An arginine on one of the target's helices meets the starting binder through a salt bridge, close packing and hydrogen bonding to the binder's backbone. The target is the symmetrical bis(5'-nucleosyl)-tetraphosphatase from Pseudomonadota, and its partner is a 69-residue minibinder.

Target sequence: MATYLIGDVHGCYDELIALLHKVEFTPGKDTLWLTGDLVARGPGSLDVLRYVKSLGDSVRLVLGNHDLHLLAVFAGISRNKPKDRLTPLLEAPDADELLNWLRRQPLLQIDEEKKLVMAHAGITPQWIYRPPKSARAM

Starting binder, the first lead: MKVELREYEDYVLRFEENEDGEIDAFLISVENGAIDILGSVTAKSIEEAFELLKEKYGDEYEEVFDYLN

Modelled complex:
């Protein structure tokens, strides 16, 4: 039972699968931590989301800048950039399902038992998260 | 690479340095446990990105920007 940490997938599905195969990652037994930026740039953003979603509780993930850009495009806030290679994902028959799943993923992961906080910038002690001050303004 | 989050009630401002050395910033709602992107800007600094978000979205979200300034 092992924990693997992977950053910067960027739509590189074949590379992700090859890496997980090389380390013998076993869903249901091992845990995969993904630091965000699953999509954009690489050709396989659709396949990455389908795969990562299929891992269920075997994966823990935070959202990165490019994941948020994809969600902004999905919401009509931002324009799709052709260089990001997101069009196959945005046009897929399961796009709504995948993107609604993605928007439920956290901006931070907090493991209270290990006192760890994962953000897109990596795994750091809980001090990186700045909780809001009192609701009373002034 | 720097990532900063500022949270007030169900709203988050998120700032991240991009590859060009600029700051990408998002106004986000996390109501109901799901992310809704309400706005986005890019600026040269976190301070500038905050002011641009406030200029563009502050009339509707005045309390958020007042609290998180």
């Amino acid at each position: 039972m092992a924990t693997y940490l992977i950053g910067d997938v960027h739509g590189c599905y074949d590379e992700l699968i090859a890496l997980l195969h090389k380390v013998e990652f076993t869903p249901g037994k091992d845990t995969l931590w993904l630091t965000g930026d699953l999509v954009a740039r690489g050709p396989g953003s659709l396949d990455v989301l389908r795969y990562v979603k299929s891992l269920g509780d075997s994966v823990r993930l935070v959202l990165g800048n490019h994941d948020l850009h994809l969600l902004a495009v999905f919401a009509g806030i931002s324009r799709n950039k052709p260089k990001d290679r997101l069009t196959p994902l945005l046009e897929a028959p399961d796009a709504d399902e995948l993107l609604n799943w993605l928007r439920r993923q956290p901006l931070l992961q907090i493991d209270e038992e290990k006192k760890l906080v994962m953000a897109h910038a990596g795994i750091t002690p809980q001090w990186i998260y700045r909780p809001p001050k009192s609701a009373r303004a002034m | 690479m720097k990532v900063e989050l500022r949270e007030y009630e169900d709203y988050v401002l998120r700032f991240e340095e991009n590859e060009d050395g600029e700051i990408d910033a998002f106004l986000i709602s996390v109501e109901n446990g799901a992310i809704d992107i309400l706005g986005s800007v890019t600026a040269k600094s976190i301070e500038e990105a905050f002011e641009l978000l406030k200029e563009k979205y502050g009339d509707e979200y005045e309390e958020v920007f007042d609290y998180l300034n």

All structures here are computed, and the binding outcomes are derived from them rather than measured. Substitutions are always in the binder, and the residues they contact are the target's.

## Variant 1

E19Y replaces a loop glutamate salt-bridged to the target's R41, and F26W replaces a strand residue resting on L68 and H69. Would this variant bind better or worse than the current lead?

Prediction: Worse. Y19 hydrogen-bonds to D8, while W26 keeps the old contacts and adds N65. The binder's E16 loses its hydrogen bond to the N65 backbone, so the larger ring may disturb its neighbor.

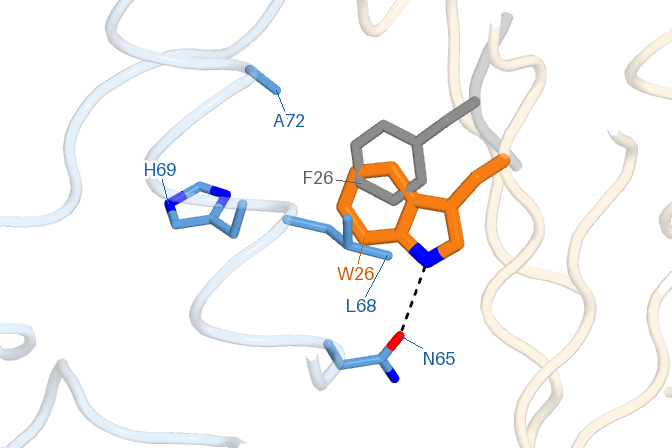
F26W near N65, L68, H69 and A72, with the old side chain gray, the new one orange and target residues blue. The close-ups each come from a single predicted structure, whose polar contacts are dashed; the text follows the consensus of the predictions, so the two can differ.

## Variant 2

L5W changes a first-strand leucine lying against L107 and L108, and N18Q changes a residue grazing N65. Do they leave binding unchanged?

Prediction: Yes, essentially unchanged. W5 gives up L107 but reaches A119, W127 and P132, while Q18 stays peripheral. The wider contact brings no evident advantage, and the lead stands.

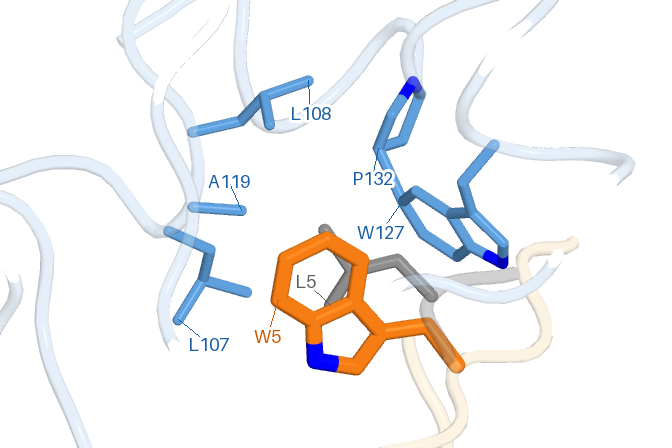
L5W with the target's L107, L108, A119, W127 and P132.

## Variant 3

I37W replaces a fourth-strand isoleucine seated against L71 and A72. Is the variant a weaker or stronger partner?

Prediction: Much weaker, it appears. The binder can no longer be placed reliably on the target. Tryptophan is probably too bulky to lie against this helix.

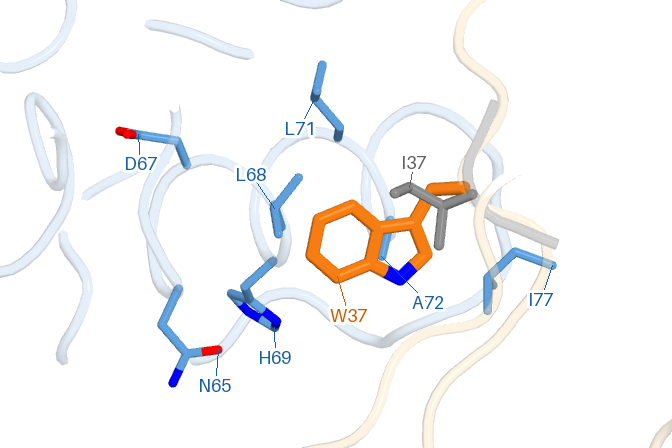
I37W laid onto the earlier design's pose, near L68, L71, A72 and I77.

## Variant 4

E16K reverses the charge of a residue that hydrogen-bonds to H120 and the N65 backbone but lies near the target's acidic D37. E19Y again replaces the partner of R41. Do they reduce binding?

Prediction: Yes, they reduce it. K16 only leans on N65, while Y19 hydrogen-bonds to D8 and H10. The lost hydrogen bonds at position 16 may outweigh any relief from charge repulsion.

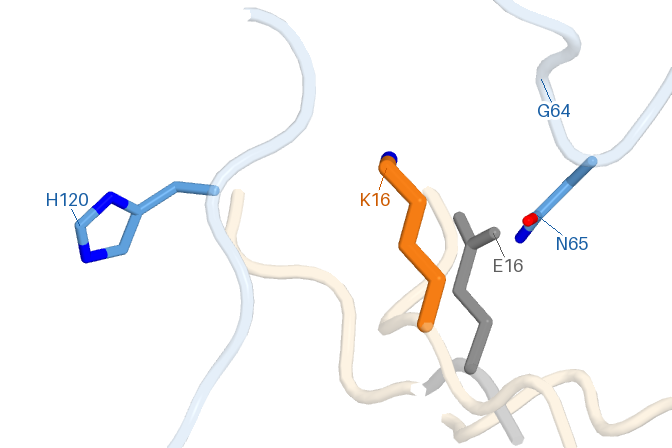
E16K with the target's G64, N65 and H120.

## Variant 5

D24E lengthens a side chain that lies against N65 and hydrogen-bonds to it. F26L replaces the ring on L68 and H69. Is binding better, or not?

Prediction: No, it is worse. E24 keeps the hydrogen bond without the packing, and L26 reaches only L68. Looser coverage of this helix could explain the decline, though either substitution may be responsible.

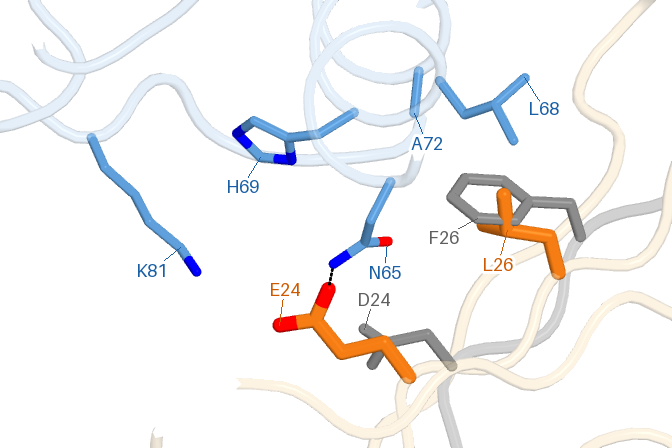
F26L and D24E near N65, L68, H69 and K81.

## Variant 6

D24H changes the same partner of N65, and I37F changes the residue against L71 and A72. Is the pair beneficial, detrimental or neutral?

Prediction: Strongly detrimental. No trustworthy bound arrangement emerges. Crowding at position 37 would echo the tryptophan result, but the histidine may contribute too.

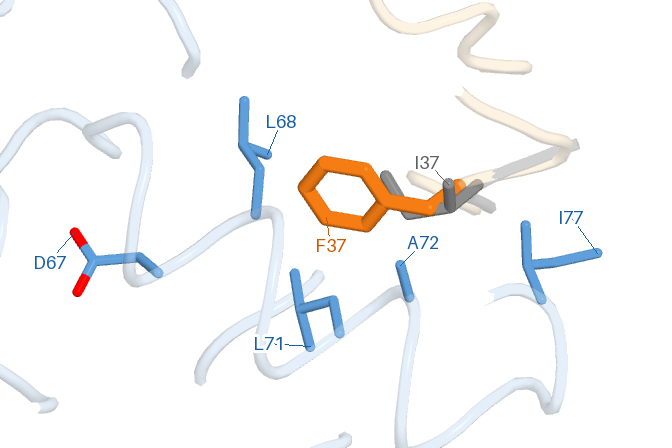
I37F laid onto the earlier design's pose, near L68, L71, A72 and I77.

## Variant 7

A34Y enlarges a loop residue brushing R103 and R104, and L38M replaces one just within reach of I77. Would this variant bind better or worse than the current lead?

Prediction: Far worse. The binder shifts, and neither new residue keeps a lasting contact. Tyrosine may not fit beside the arginines, although its effect is not isolated.

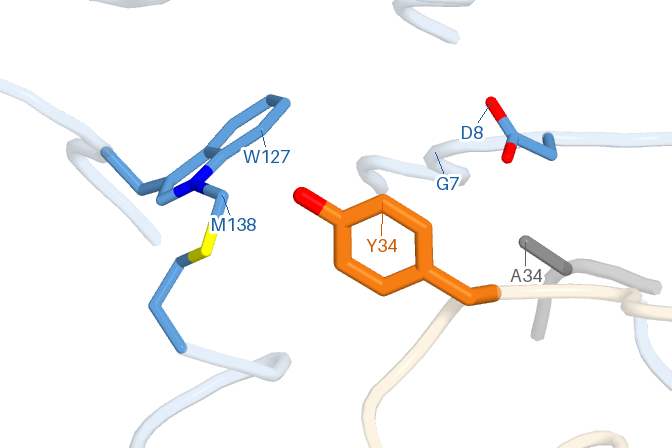
A34Y with the old binder laid onto the new pose, showing the target's G7, D8, W127 and M138.

## Variant 8

I35L alters a loop residue that nestles against R103 and L107 and hydrogen-bonds to R103 through its backbone. Does it leave binding unchanged?

Prediction: No, binding goes up, and this becomes the current lead. L35 preserves those interactions and also reaches L63. Leucine branches farther from the backbone, which probably suits this hydrophobic patch.

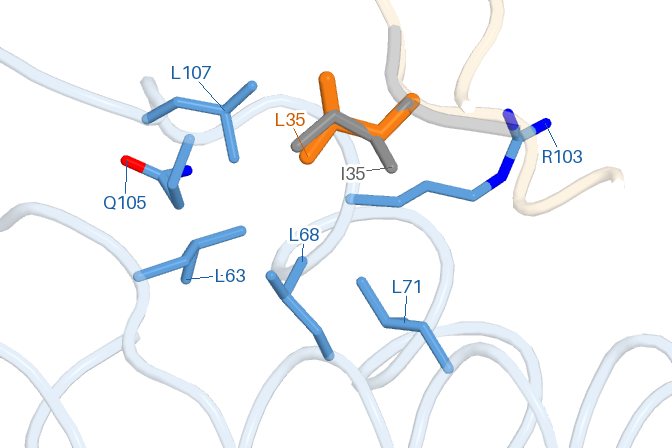
I35L among the target's L63, L68, L71, R103 and L107.

## Variant 9

R14G removes a second-strand side chain that lies on L68 and hydrogen-bonds to the L63 backbone. E19H replaces the salt bridge partner of R41. Is the variant a weaker or stronger partner?

Prediction: Much weaker, it appears. H19 still hydrogen-bonds to R41, but G14 loses touch with the target. Glycine likely leaves a gap over L68 and may loosen the strand.

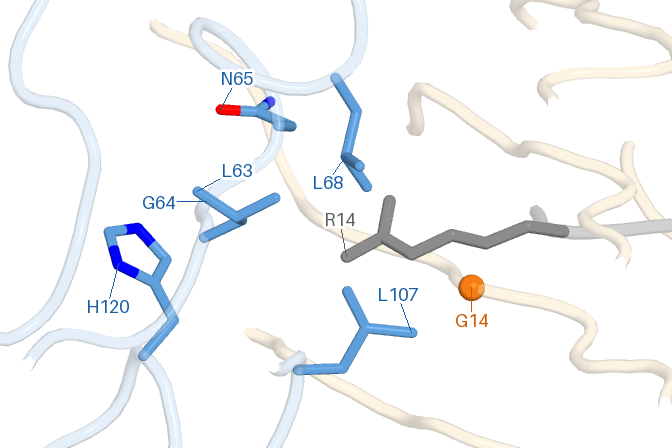
R14G near the target's L63, N65, L68 and L107.

## Variant 10

A34Q changes the alanine now resting on R103 and R104, and L35Y changes the leucine against L63, R103 and L107. Do they reduce binding?

Prediction: Yes, sharply. Q34 adds a hydrogen bond to R103, while Y35 trades L63 for Q105 and P106. The loop may accommodate larger residues poorly, and the binder's R6 also ends up near the like-charged R130.

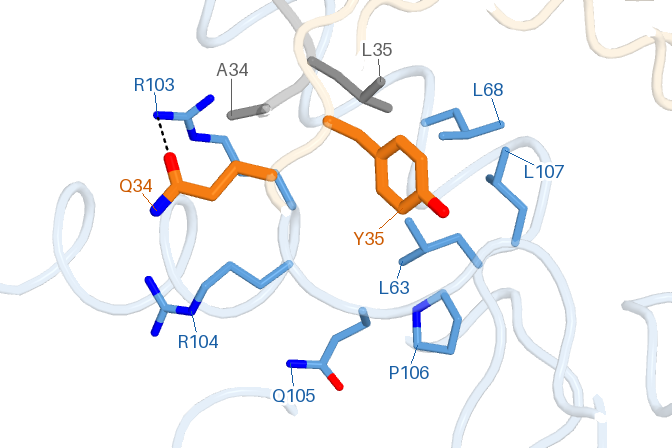
L35Y and A34Q near L63, R103, R104, Q105, P106 and L107.

## Variant 11

E19N removes the charge facing R41, and A34G removes the methyl group against R103 and R104. Is binding better, or not?

Prediction: No, it is worse. Both new residues only skim their partners, and the binder's L35 loses a backbone hydrogen bond to R103. Glycine may make this loop too flexible.

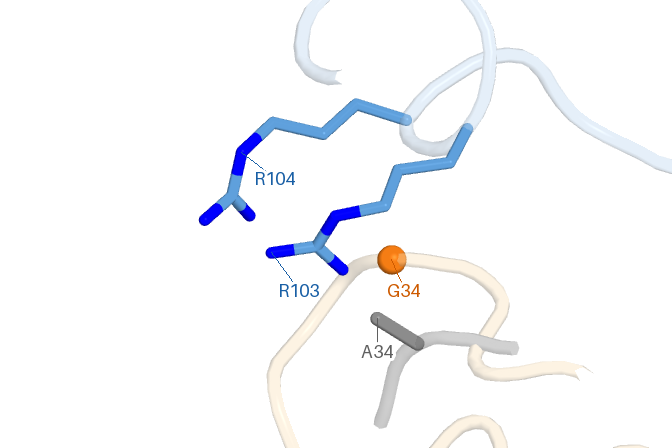
A34G beside the target's R103 and R104.

## Variant 12

S40A changes a strand residue grazing I77 and S78, and Y57I changes a helix residue grazing I77. Is the pair beneficial, detrimental or neutral?

Prediction: Beneficial, and both substitutions join the lead. A40 lightly touches A72, I77 and S78, while I57 makes no persistent contact. Elsewhere, the binder's D10 gains a salt bridge to K133, and its R14 loses the hydrogen bond to L63. The local contacts do not explain the gain.

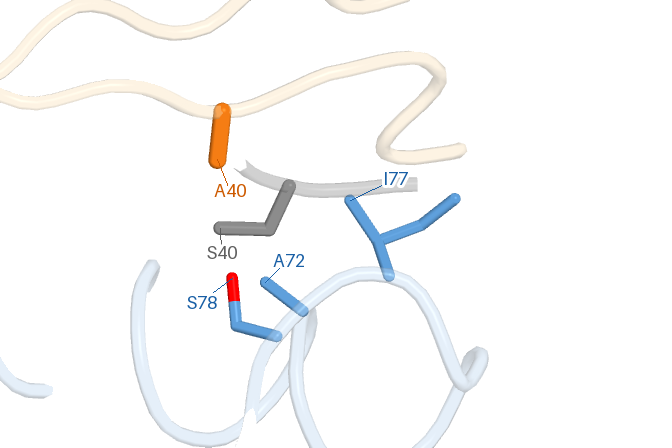
S40A near the target's A72, I77 and S78.

## Variant 13

K2Q replaces a lysine at the fringe of A121, and E19Y again replaces the partner of R41. Would this variant bind better or worse than the current lead?

Prediction: Neither; about the same, so the lead stays. Q2 is clear of the target, while Y19 hydrogen-bonds to D8 and H10 and lies against H66. These contacts may compensate for the salt bridge, suggesting that E19Y alone need not explain the earlier declines.

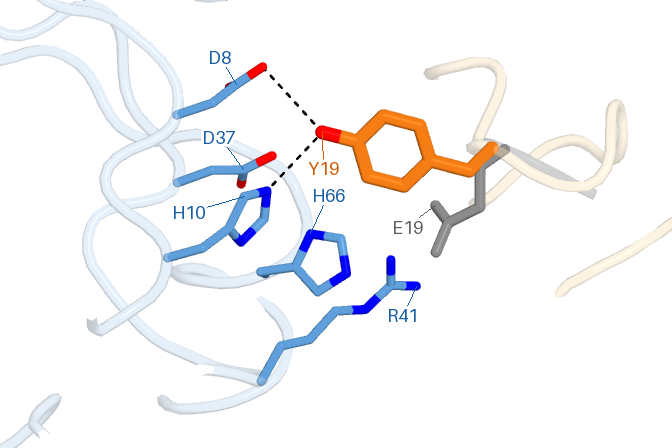
E19Y among the target's D8, H10, D37, R41 and H66.

## Variant 14

D10I replaces the loop aspartate paired with K133, and L35V shortens the leucine against R103 and L107. Do they leave binding unchanged?

Prediction: No, binding falls steeply. The binder moves, with I10 settling on W127 and Y129, and V35 holding R103 but not L107. Valine may be too short, and the missing salt bridge may add to the cost.

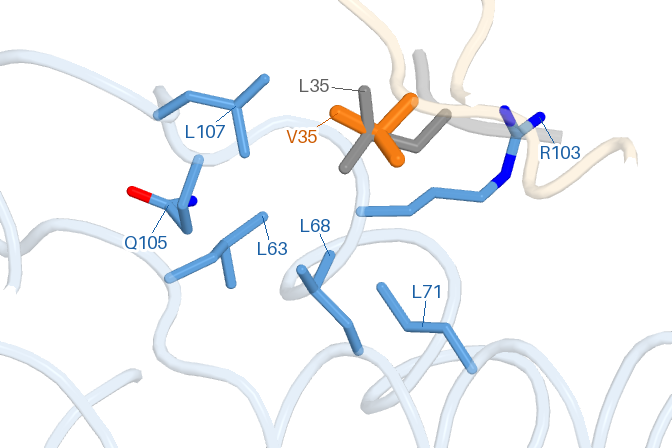
L35V near the target's L63, L68, R103 and L107.

## Variant 15

I28F enlarges a strand residue on L68 and L107, and L35I restores the original residue beside R103 and L107. Is the variant a weaker or stronger partner?

Prediction: Apparently neither, and the lead is kept. F28 retains both contacts, while I35 keeps R103 and exchanges L107 for L68 and L71. Since leucine was favored earlier, the ring may be offsetting the reversion.

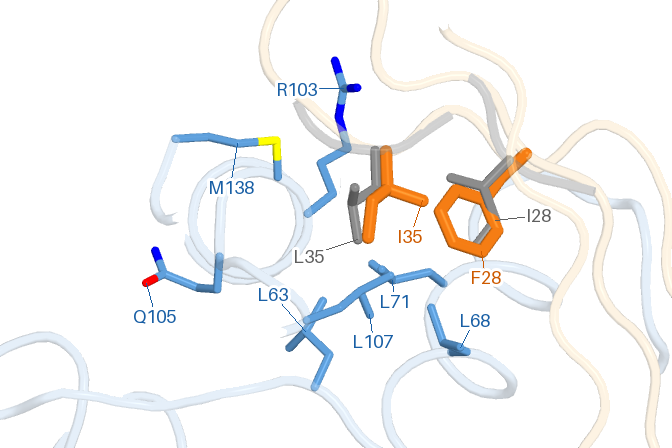
L35I and I28F near L63, L68, L71, R103 and L107.

## Variant 16

L5M changes a residue now lying against W127, and R14Y replaces the arginine resting on L68. Do they reduce binding?

Prediction: No, they increase it, giving a new lead. M5 and Y14 keep those contacts, and both add L107. Flexible methionine and an aromatic ring plausibly cover this nonpolar surface better, though the credit cannot be divided.

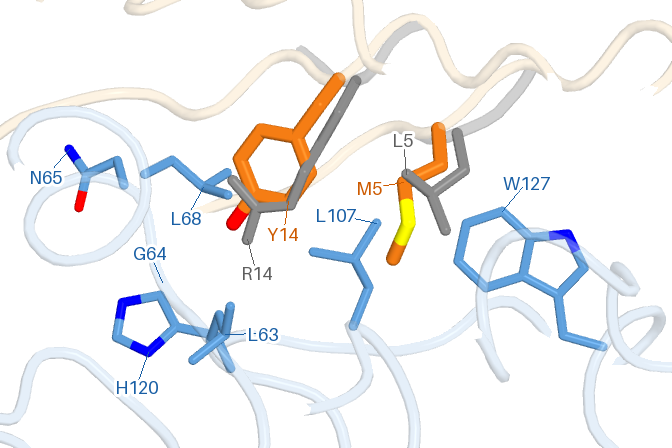
R14Y and L5M near the target's L63, L68, L107 and W127.

## Variant 17

F26H puts a smaller, more polar ring where phenylalanine meets N65, L68 and H69. Is binding better, or not?

Prediction: Not better; about the same, so phenylalanine stays. H26 contacts only L68, while the binder's D24 regains its packing against N65. Leucine also lost H69, so that loss alone probably does not explain variant 5.

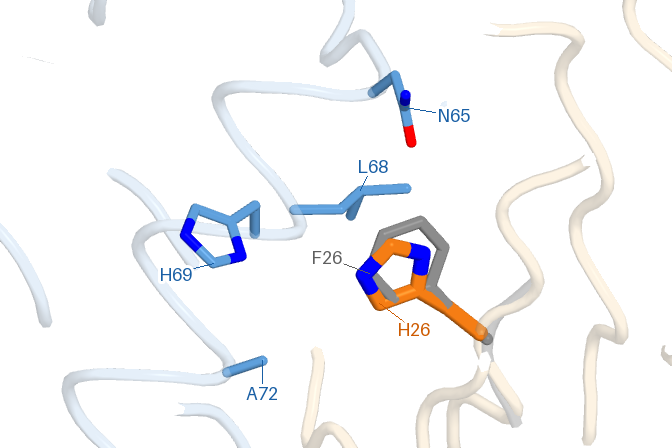
F26H near the target's N65, L68, H69 and A72.

## Variant 18

Y11S shrinks a residue brushing S134, and I37F again replaces the isoleucine against L71 and A72. Is the pair beneficial, detrimental or neutral?

Prediction: Detrimental. S11 falls out of contact. F37 adds L68 and I77, but the binder's L35 loses L107. The ring can evidently be accommodated, perhaps at its neighbor's expense, though Y11S may share the blame.

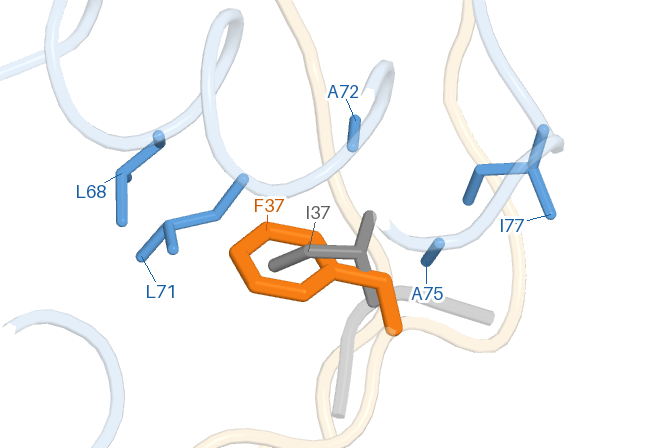
I37F among the target's L68, L71, A72, A75 and I77.

## What the target wants

The best design is variant 16, which carries L5M, R14Y, I35L, S40A and Y57I. Its interface is modelled with confidence, and it is predicted to bind far better than the start.

Final binder: MKVEMREYEDYVLYFEENEDGEIDAFLISVENGALDILGAVTAKSIEEAFELLKEKIGDEYEEVFDYLN

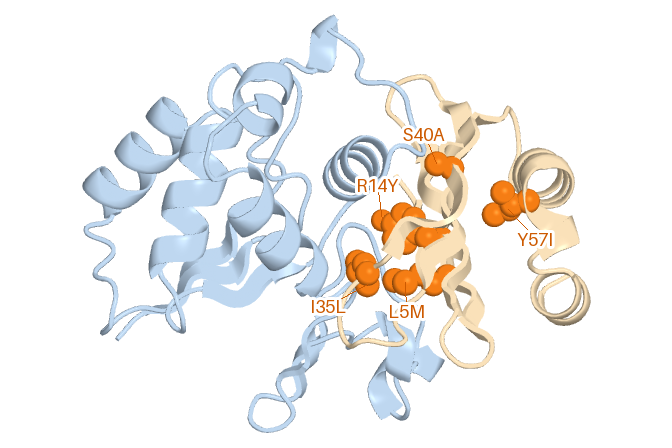
The final complex, with the target pale blue, the binder pale orange and side chains that differ from the start as orange spheres.

The predictions favor well-fitted, largely nonpolar side chains over the target's L68, L71, A72, L107 and W127. On the binder, that means methionine at 5 together with tyrosine at 14, a modest ring at 26, isoleucine or possibly phenylalanine at 28, and isoleucine at 37. The loop facing R103 does best with alanine at 34 and leucine at 35, whose backbone hydrogen-bonds to that arginine. The untested D36 supplies the salt bridge.

Around this core, the predictions favor keeping the binder's E16 for H120 and N65, its D24 for N65, and its D10 for K133. Position 19 appears to accept glutamate facing R41 or tyrosine reaching D8 and H10. Alanine at 40 and isoleucine at 57 help as a pair, for unclear reasons.

The predictions argue against large rings at 37, glycine at 14, lysine at 16, tyrosine or valine at 35, and both enlarging and removing the side chain at 34. Apart from I37W, these warnings come from paired substitutions and are correspondingly less certain.